Q: The target is MerD, an HTH-type transcriptional regulator from Acinetobacter calcoaceticus: MSAYTVSRLALDAGVSVHIVRDYLLRGLLRPVACTTGGYGLFDDTALQRLRFVRAAFEAGIGLDALARLCRALDAADGDGASAQLAVLRQLVERRREALASLEMQLAAMPTEPAQHAESLP

The starting binder is a nanobody: EVQLVESGGGLVKPGGSLRLSCAASGFTSSILAMAWFRQAPGKEREFVSAIDFFNAIQYADSVKGRFTISRDNAKNSLYLQMNSLRAEDTAVYYCAASKNLRIYENIDRVDVWGQGTLVTVSS

Folding the sequences together gives this model.
Amino acid sequence: MSAYTVSRLALDAGVSVHIVRDYLLRGLLRPVACTTGGYGLFDDTALQRLRFVRAAFEAGIGLDALARLCRALDAADGDGASAQLAVLRQLVERRREALASLEMQLAAMPTEPAQHAESLP
Amino acid sequence: EVQLVESGGGLVKPGGSLRLSCAASGFTSSILAMAWFRQAPGKEREFVSAIDFFNAIQYADSVKGRFTISRDNAKNSLYLQMNSLRAEDTAVYYCAASKNLRIYENIDRVDVWGQGTLVTVSS
């Protein structure tokens, strides 16, 4: 079974060590164990959780909503986790709708006019 | 309460394949991980494979590369595809569920067991 240090976890997830440490402080990640030297070890659950949280964050979902979900999961609070997932799905749908609207507006704009079309009002 | 029912066990020749299924019913919303364990006669129950809420997957070293775990959330079902079966894979296979993400770390984290399905690998 795989065990990751903070630096290896960060490398495999494509984030900085500072992001991993920040997420630990926020409760977005949990180690699987601590060594006798006091540093955390992480497993594939931690890696996939970090990837999930990162993808949601990059899609515009706030860290507070993600932390509420993570707290419910860590507390084995199935009703709380289900409620937070419903909130998250609604946030994702609102973001998807907003992006679809913007995409339609961009598609309606003139394409490839003169050489100096980089300045839009 | 959650109930787990395994199926798909049977007799198979070495090198053969089987696919196990586990149907979950009841209040599954608090289940964060599911797993397969197995118990050969006279031995302790041992971890085979697990999948959790975040889709993290673990395999025991003895089955890695030969077994594939998957699930279908719409059907509340867990699967184990077993290929390249060997005599040492002969065991009763149990579906397991847990409120903890890291079911593989400690068998005591299992909250619900199925009744098991027998797999026999023999010439």
């Amino acid at each position: 079974m795989s065990a990751y240090t903070v630096s290896r976890l960060a490398l495999d997830a494509g984030v900085s060590v500072h992001i991993v440490r920040d997420y630990l402080l926020r409760g977005l990640l949990r180690p699987v164990a601590c060594t006798t030297g006091g540093y955390g070890l992480f497993d594939d659950t931690a890696l996939q959780r970090l990837r999930f949280v990162r993808a949601a964050f990059e899609a515009g979902i706030g860290l507070d909503a993600l932390a509420r979900l993570c707290r419910a999961l860590d507390a084995a609070d199935g009703d709380g986790a289900s409620a937070q997932l419903a909130v998250l799905r609604q946030l994702v749908e609102r973001r998807r709708e907003a992006l679809a609207s913007l995409e339609m507006q961009l598609a309606a704009m003139p394409t490839e006019p003169a050489q100096h079309a980089e300045s839009l009002p | 309460e959650v109930q787990l029912v395994e199926s798909g066990g049977g007799l198979v020749k070495p090198g053969g394949s089987l696919r196990l299924s586990c149907a979950a019913s009841g209040f599954t919303s608090s289940i964060l991980a599911m797993a397969w364990f197995r118990q050969a006669p006279g031995k302790e129950r041992e971890f085979v494979s697990a999948i959790d809420f975040f889709n993290a997957i673990q395999y025991a070293d003895s089955v890695k590369g030969r077994f594939t775990i998957s699930r279908d959330n719409a059907k509340n079902s867990l699967y184990l595809q077993m290929n390249s079966l060997r005599a040492e894979d002969t065991a009763v296979y149990y579906c397991a569920a847990s409120k903890n993400l890291r079911i593989y770390e400690n068998i005591d984290r299992v909250d619900v067991w199925g009744q098991g399905t027998l797999v026999t690998v023999s010439s």

How does it sit on MerD?

A: Every structure and binding outcome here comes from computation, with nothing measured at the bench. Numbering runs sequentially along each chain, without an antibody scheme.

In the binder's CDR2, F54 nestles among MerD's Q48, R49, F52 and L73, while A56 rests against MerD's D44, T45 and Q48. Binder D52 hydrogen-bonds to target T45. From CDR3, R102 and Y104 converge on target D43, and CDR1's L32 leans on target L73.

Q: The first variant combines I57K, Q58E and R102P. I57's backbone hydrogen-bonds to target D44, and Q58 grazes target D44 and T45. R102 bonds to MerD's backbone at R30 and P31, lies against its V32 and forms a salt bridge with its D43. What happens?

A: It is predicted to bind far more weakly, so the starting design remains the incumbent, the best so far. The model cannot place it reliably, leaving no contacts to interpret. Proline removes arginine's charge and constrains the loop, which makes it a suspect, but the swaps cannot be separated.

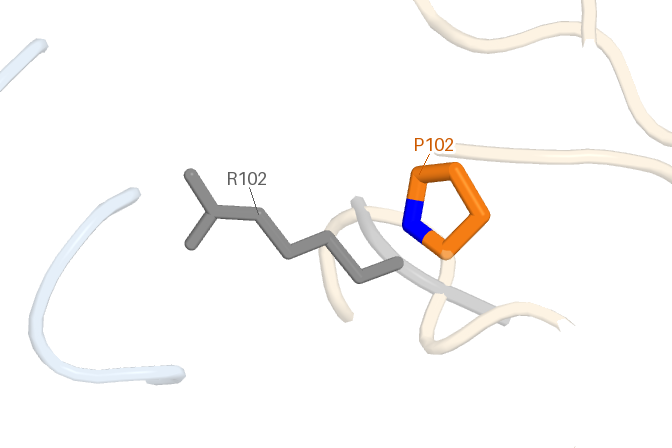
R102P with the old binder overlaid on the new pose, old side chain gray and new orange; target residues, blue in close-ups, are too distant to appear. Throughout, dashed lines are the polar contacts of just the one model drawn; the text goes by what most predictions agree on, which may be fewer bonds.

Q: What about Q58E with Y104S and E105D? Q58 skims target D44 and T45. Y104 touches target M1 and hydrogen-bonds to target D43, while E105 lies on target V32, near D43's like charge.

A: Weaker binding is predicted, and the swaps are dropped. S104 and D105 make no lasting contact, and E58 only brushes target M1. The binder shifts, gaining CDR1 contacts with target G78 and S82 but losing CDR2 hydrogen bonds to target D44 and T45. The shorter CDR3 side chains may no longer reach their partners.

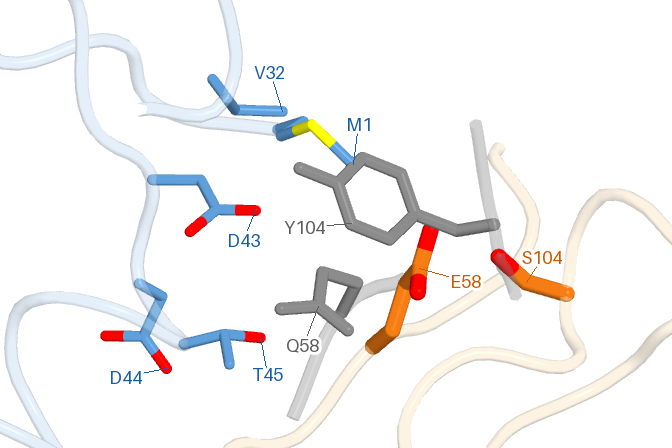
Y104S and Q58E, with target M1, V32, D43, D44 and T45.

Q: And Q58H alone, replacing that glutamine at the fringe of target D44 and T45?

A: This variant is predicted to bind slightly more tightly and becomes the incumbent. H58 hydrogen-bonds to target T45, perhaps because its rigid ring presents a polar nitrogen better than flexible glutamine does. Binder S30 also meets target G78, while Y104 loses some packing against target D43.

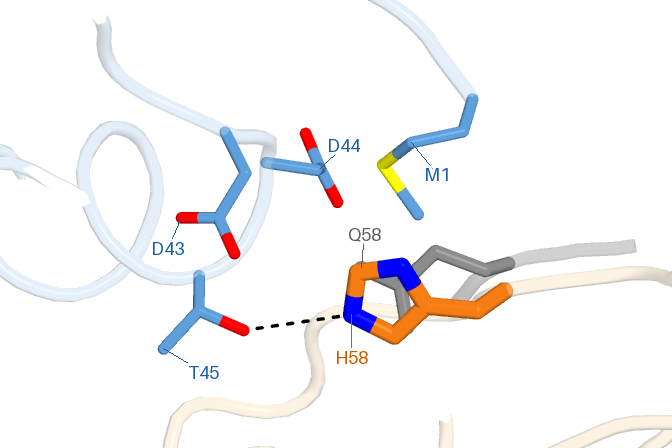
Q58H beside target M1, D43, D44 and T45.

Q: Next come F53I, N100S and I107L. F53 rests on target L73 and L85, N100 hardly reaches target A76, and I107 has no regular partner.

A: The prediction is tighter binding, and all three are carried forward. I53 only grazes target L85, S100 settles against target A76, and L107 remains unengaged. Binder S30, L32 and K99 gain contacts with target D79, A81 and G78 respectively, although some others go, including D52's bond to target T45. Smaller side chains at 53 and 100 may let this stretch of MerD approach more closely.

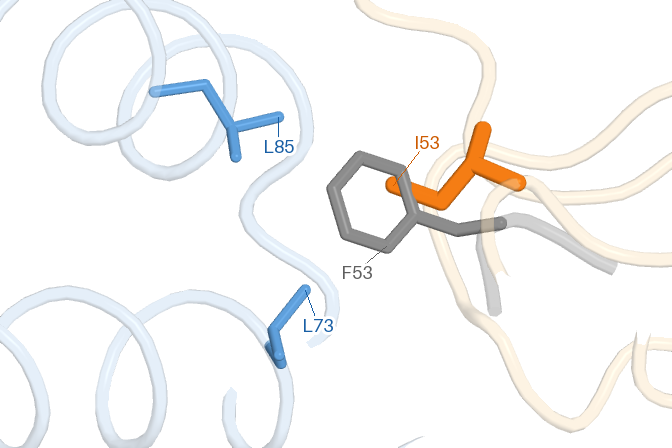
F53I with target L73 and L85.

Q: How about H58Q, S100N and D108G? H58 lies against target D43 and bonds to target T45, S100 touches target A76, and D108 has no stable contact.

A: Binding is predicted to be much weaker, so the incumbent stands. Q58 makes only glancing contacts, N100 still meets target A76, and G108 stays off the interface. Binder F54 also loses target Q48. The missing histidine bond probably contributes, and glycine might loosen CDR3, but the contacts do not explain so large a drop.

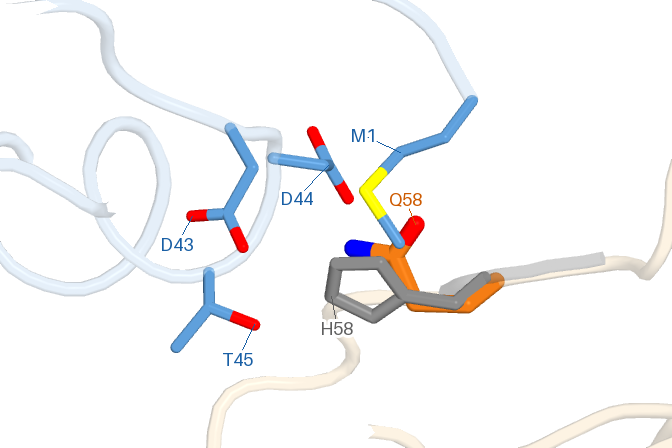
H58Q near target M1, D43, D44 and T45.

Q: Suppose H58Q and S100N, with those same starting contacts, come with I53L instead. I53 just brushes target L85.

A: That variant is predicted to bind more weakly and is set aside. L53 makes fuller contact with target L85 and N100 keeps target A76, but Q58 lacks the bond to target T45, and I57's backbone lets go of target D44. Losing histidine is again a plausible cause, consistent with the modest gain from Q58H alone.

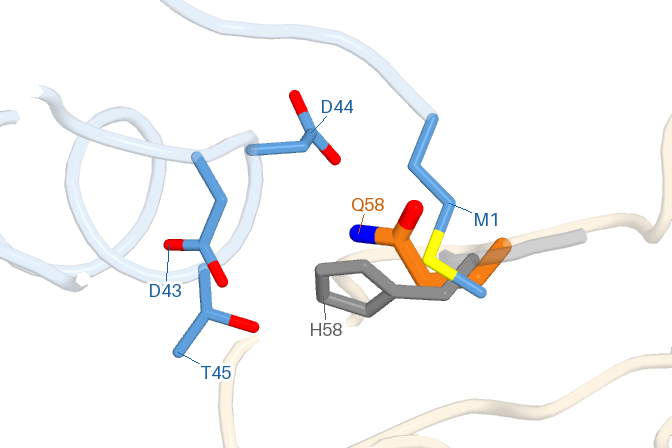
H58Q in this variant, with target M1, D43, D44 and T45.

Q: K99 lies against target G78 and forms a salt bridge with target D79. What does K99M do?

A: Predicted binding is essentially unchanged, and lysine stays. Methionine keeps the contact with target G78 without the charge. The salt bridge seems to add little, as is common when water competes for both partners.

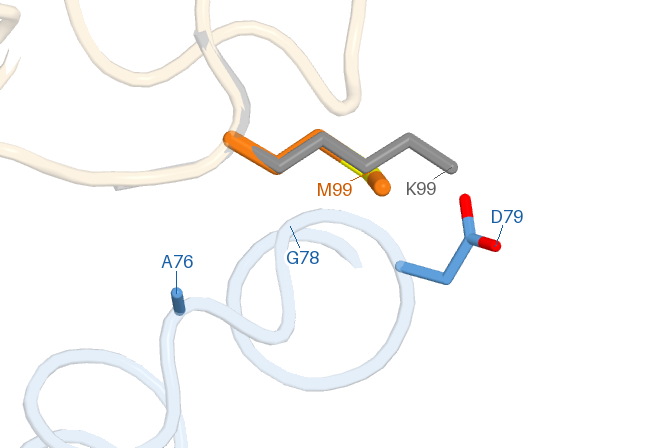
K99M alongside target A76, G78 and D79.

Q: What of I53V, N55H and I57R? I53 skims target L85, N55 skims target D44 and Q48, and I57 has its backbone bond to target D44.

A: Together they are predicted to bind more weakly, so none is kept. R57 preserves the backbone bond, but V53 and H55 lose touch with MerD, and binder L101 comes off target T45. Small packing losses may add up, though gains elsewhere leave the cause unclear.

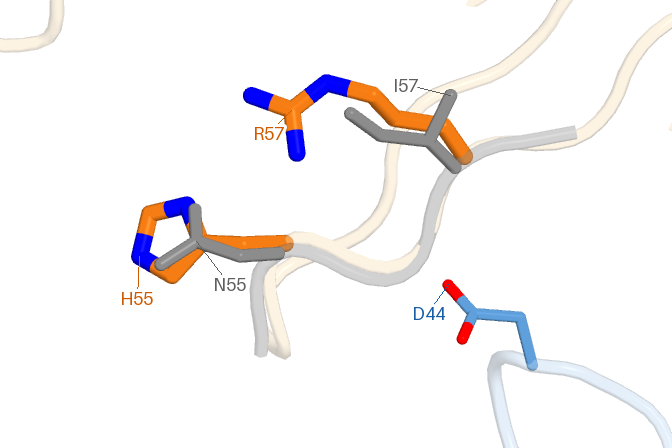
I57R and N55H with target D44.

Q: Y104 hydrogen-bonds to target D43. How does Y104L fare on its own?

A: The leucine variant is predicted to bind more weakly, and tyrosine is retained. L104 rests on target M1 but has no hydroxyl to offer target D43, and L101 again loses target T45. This single swap suggests that tyrosine's reach and polar tip matter, which also fits the earlier variant with short serine here.

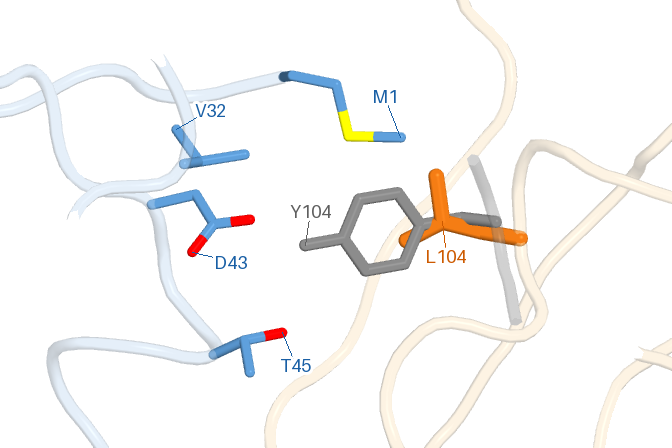
Y104L among target M1, V32, D43 and T45.

Q: Now I53L, S100N and R102Y. I53 grazes target L85, S100 sits against target A76, and R102 in this incumbent only brushes target R30, P31 and V32.

A: Predicted binding is about level, leaving the incumbent in place. Y102 lies on target R30 and hydrogen-bonds to target R49 and D74. L53 meets target L85, N100 keeps target A76, and E105 gains a salt bridge with target R30, while K99 loses target G78. Gains and costs may cancel, so extra contacts need not mean improvement.

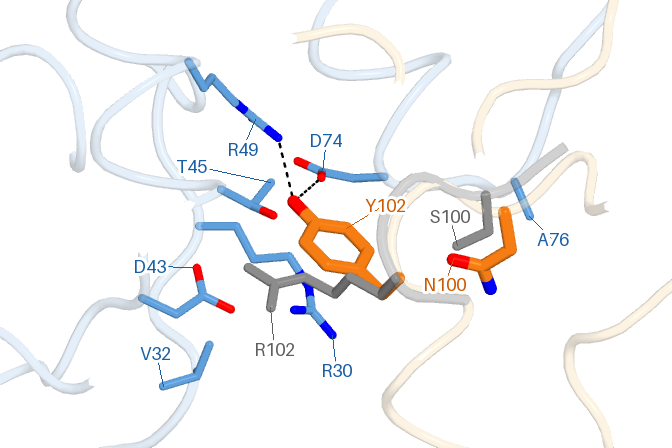
R102Y and S100N with target residues including R30, R49, D74 and A76.

Q: And S29N, A56L and R102K? S29 lightly touches target G78 and S82, A56 fits against target D44, T45 and Q48, and R102 has those same faint contacts.

A: This one is predicted to bind far more weakly and is discarded. N29's backbone bonds to target S82, and K102 pairs with target D43. However, L56 keeps only target T45, and the bonds from binder I57 and H58 to target D44 and T45 disappear. Leucine may be too bulky for alanine's niche, prying CDR2 away, although no variant isolates it.

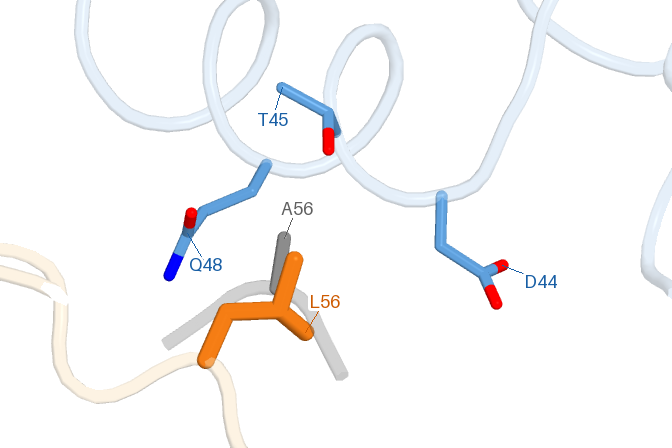
A56L against target D44, T45 and Q48.

Q: What happens with F27G, I57K and E105L? Neither F27 nor E105 has a persistent contact here, and I57 bonds through its backbone to target D44.

A: The variant is predicted to bind more tightly and takes over as incumbent. L105 settles on target V32, K57 keeps the backbone bond, and G27 remains unengaged. Binder D52, F54 and R102 recover contacts with target T45, R49 and R30 respectively. Leucine plausibly suits the nonpolar valine, and a more positive binder may suit MerD's acidic D43 and D44, but the credit belongs to the set.

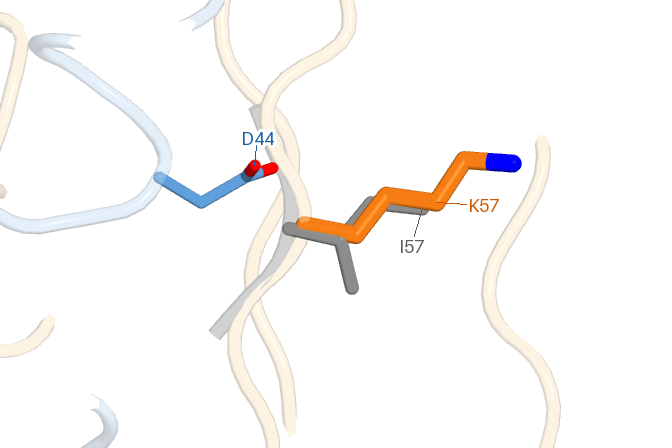
I57K next to target D44.

Q: D108 still has no regular partner on MerD. What about D108G alone?

A: There is little change in predicted binding, and aspartate stays. G108 is equally detached, though binder S29 gains a hydrogen bond to target S82. On this background, at least, glycine is tolerated, which argues against it alone causing the earlier steep drop.

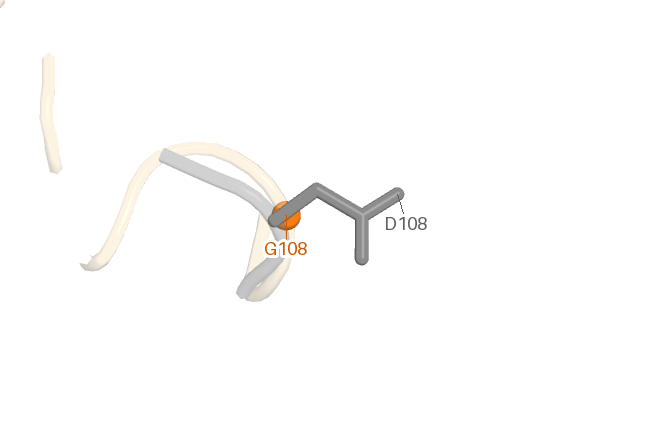
D108G, with no target residue near enough to draw.

Q: And N55G, where the asparagine just reaches target Q48?

A: It is predicted to bind about as tightly as the incumbent, which is kept. G55 makes no lasting contact, K57 loses its bond to target D44, and Y104 leaves target M1. Those contacts appear dispensable here.

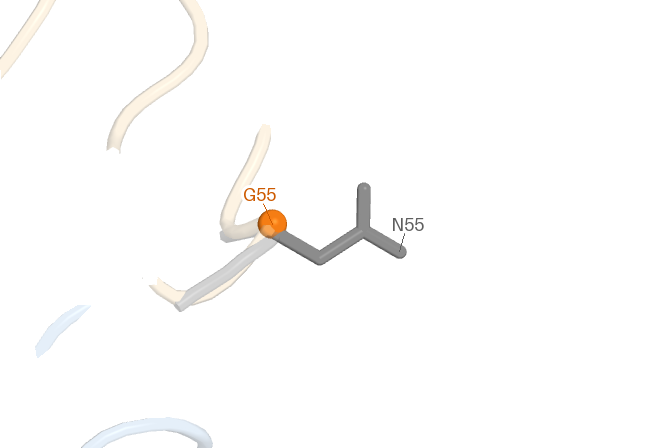
N55G, with no target residue within drawing range.

Q: How about S30F, S100F and L105W? S30 lies against target G78 and D79, S100 now only grazes target A76, and L105 rests on target V32.

A: The prediction is weaker binding, so the incumbent holds. F30's backbone bonds to target D79 and F100 meets target A76, but W105 leaves target V32 and merely brushes target M1. Binder K57, H58 and R102 lose contacts with target D44, D43 and R30 respectively. The large rings may collectively disturb the fit.

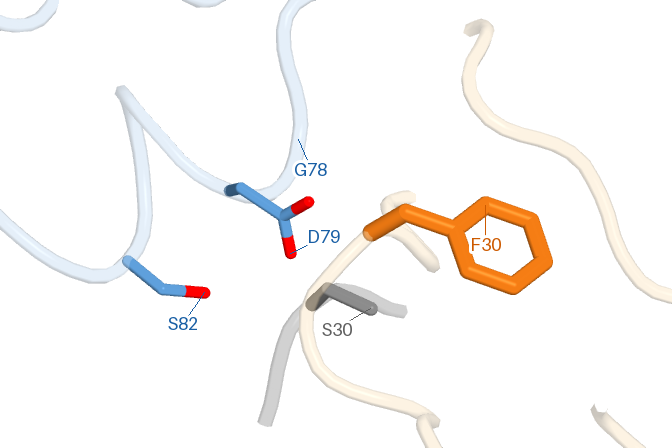
S30F with target G78, D79 and S82.

Q: Which design comes out best overall?

A: The one carrying F27G, F53I, I57K, Q58H, N100S, E105L and I107L: EVQLVESGGGLVKPGGSLRLSCAASGGTSSILAMAWFRQAPGKEREFVSAIDIFNAKHYADSVKGRFTISRDNAKNSLYLQMNSLRAEDTAVYYCAASKSLRIYLNLDRVDVWGQGTLVTVSS

It is predicted to bind far more tightly than the starting design, with moderate confidence in the modelled interface.

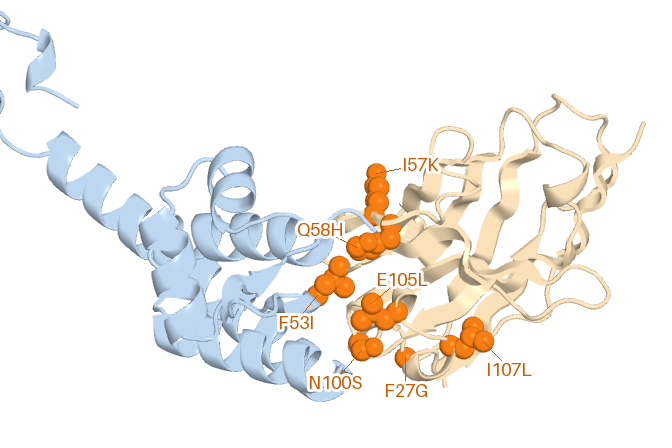
The whole final complex, with MerD pale blue, the binder pale orange and side chains that differ from the start as orange spheres.

Q: So what does MerD want from a binder?

A: The predictions favor polar partners for target D43 and T45. The clearest evidence, from single swaps, supports tyrosine at binder position 104 and, more modestly, histidine at 58. Binder D52 and R102 complete that network, although tyrosine at 102 is tolerated in one combination.

Nonpolar packing surrounds it, with binder L32, F54 and L101 on target L73. None of those three is ever swapped, so their importance is inferred from contacts. Grouped swaps point to a small alanine at 56, leucine at 105 against target V32, and isoleucine at 53 together with serine at 100. Binder positions 55, 99 and 108 each tolerate a single swap.

The predictions argue against removing the hydrogen bonds at 58 and 104. Less certainly, they disfavor proline at 102, bulk at 56, and large aromatic rings placed together at 30, 100 and 105.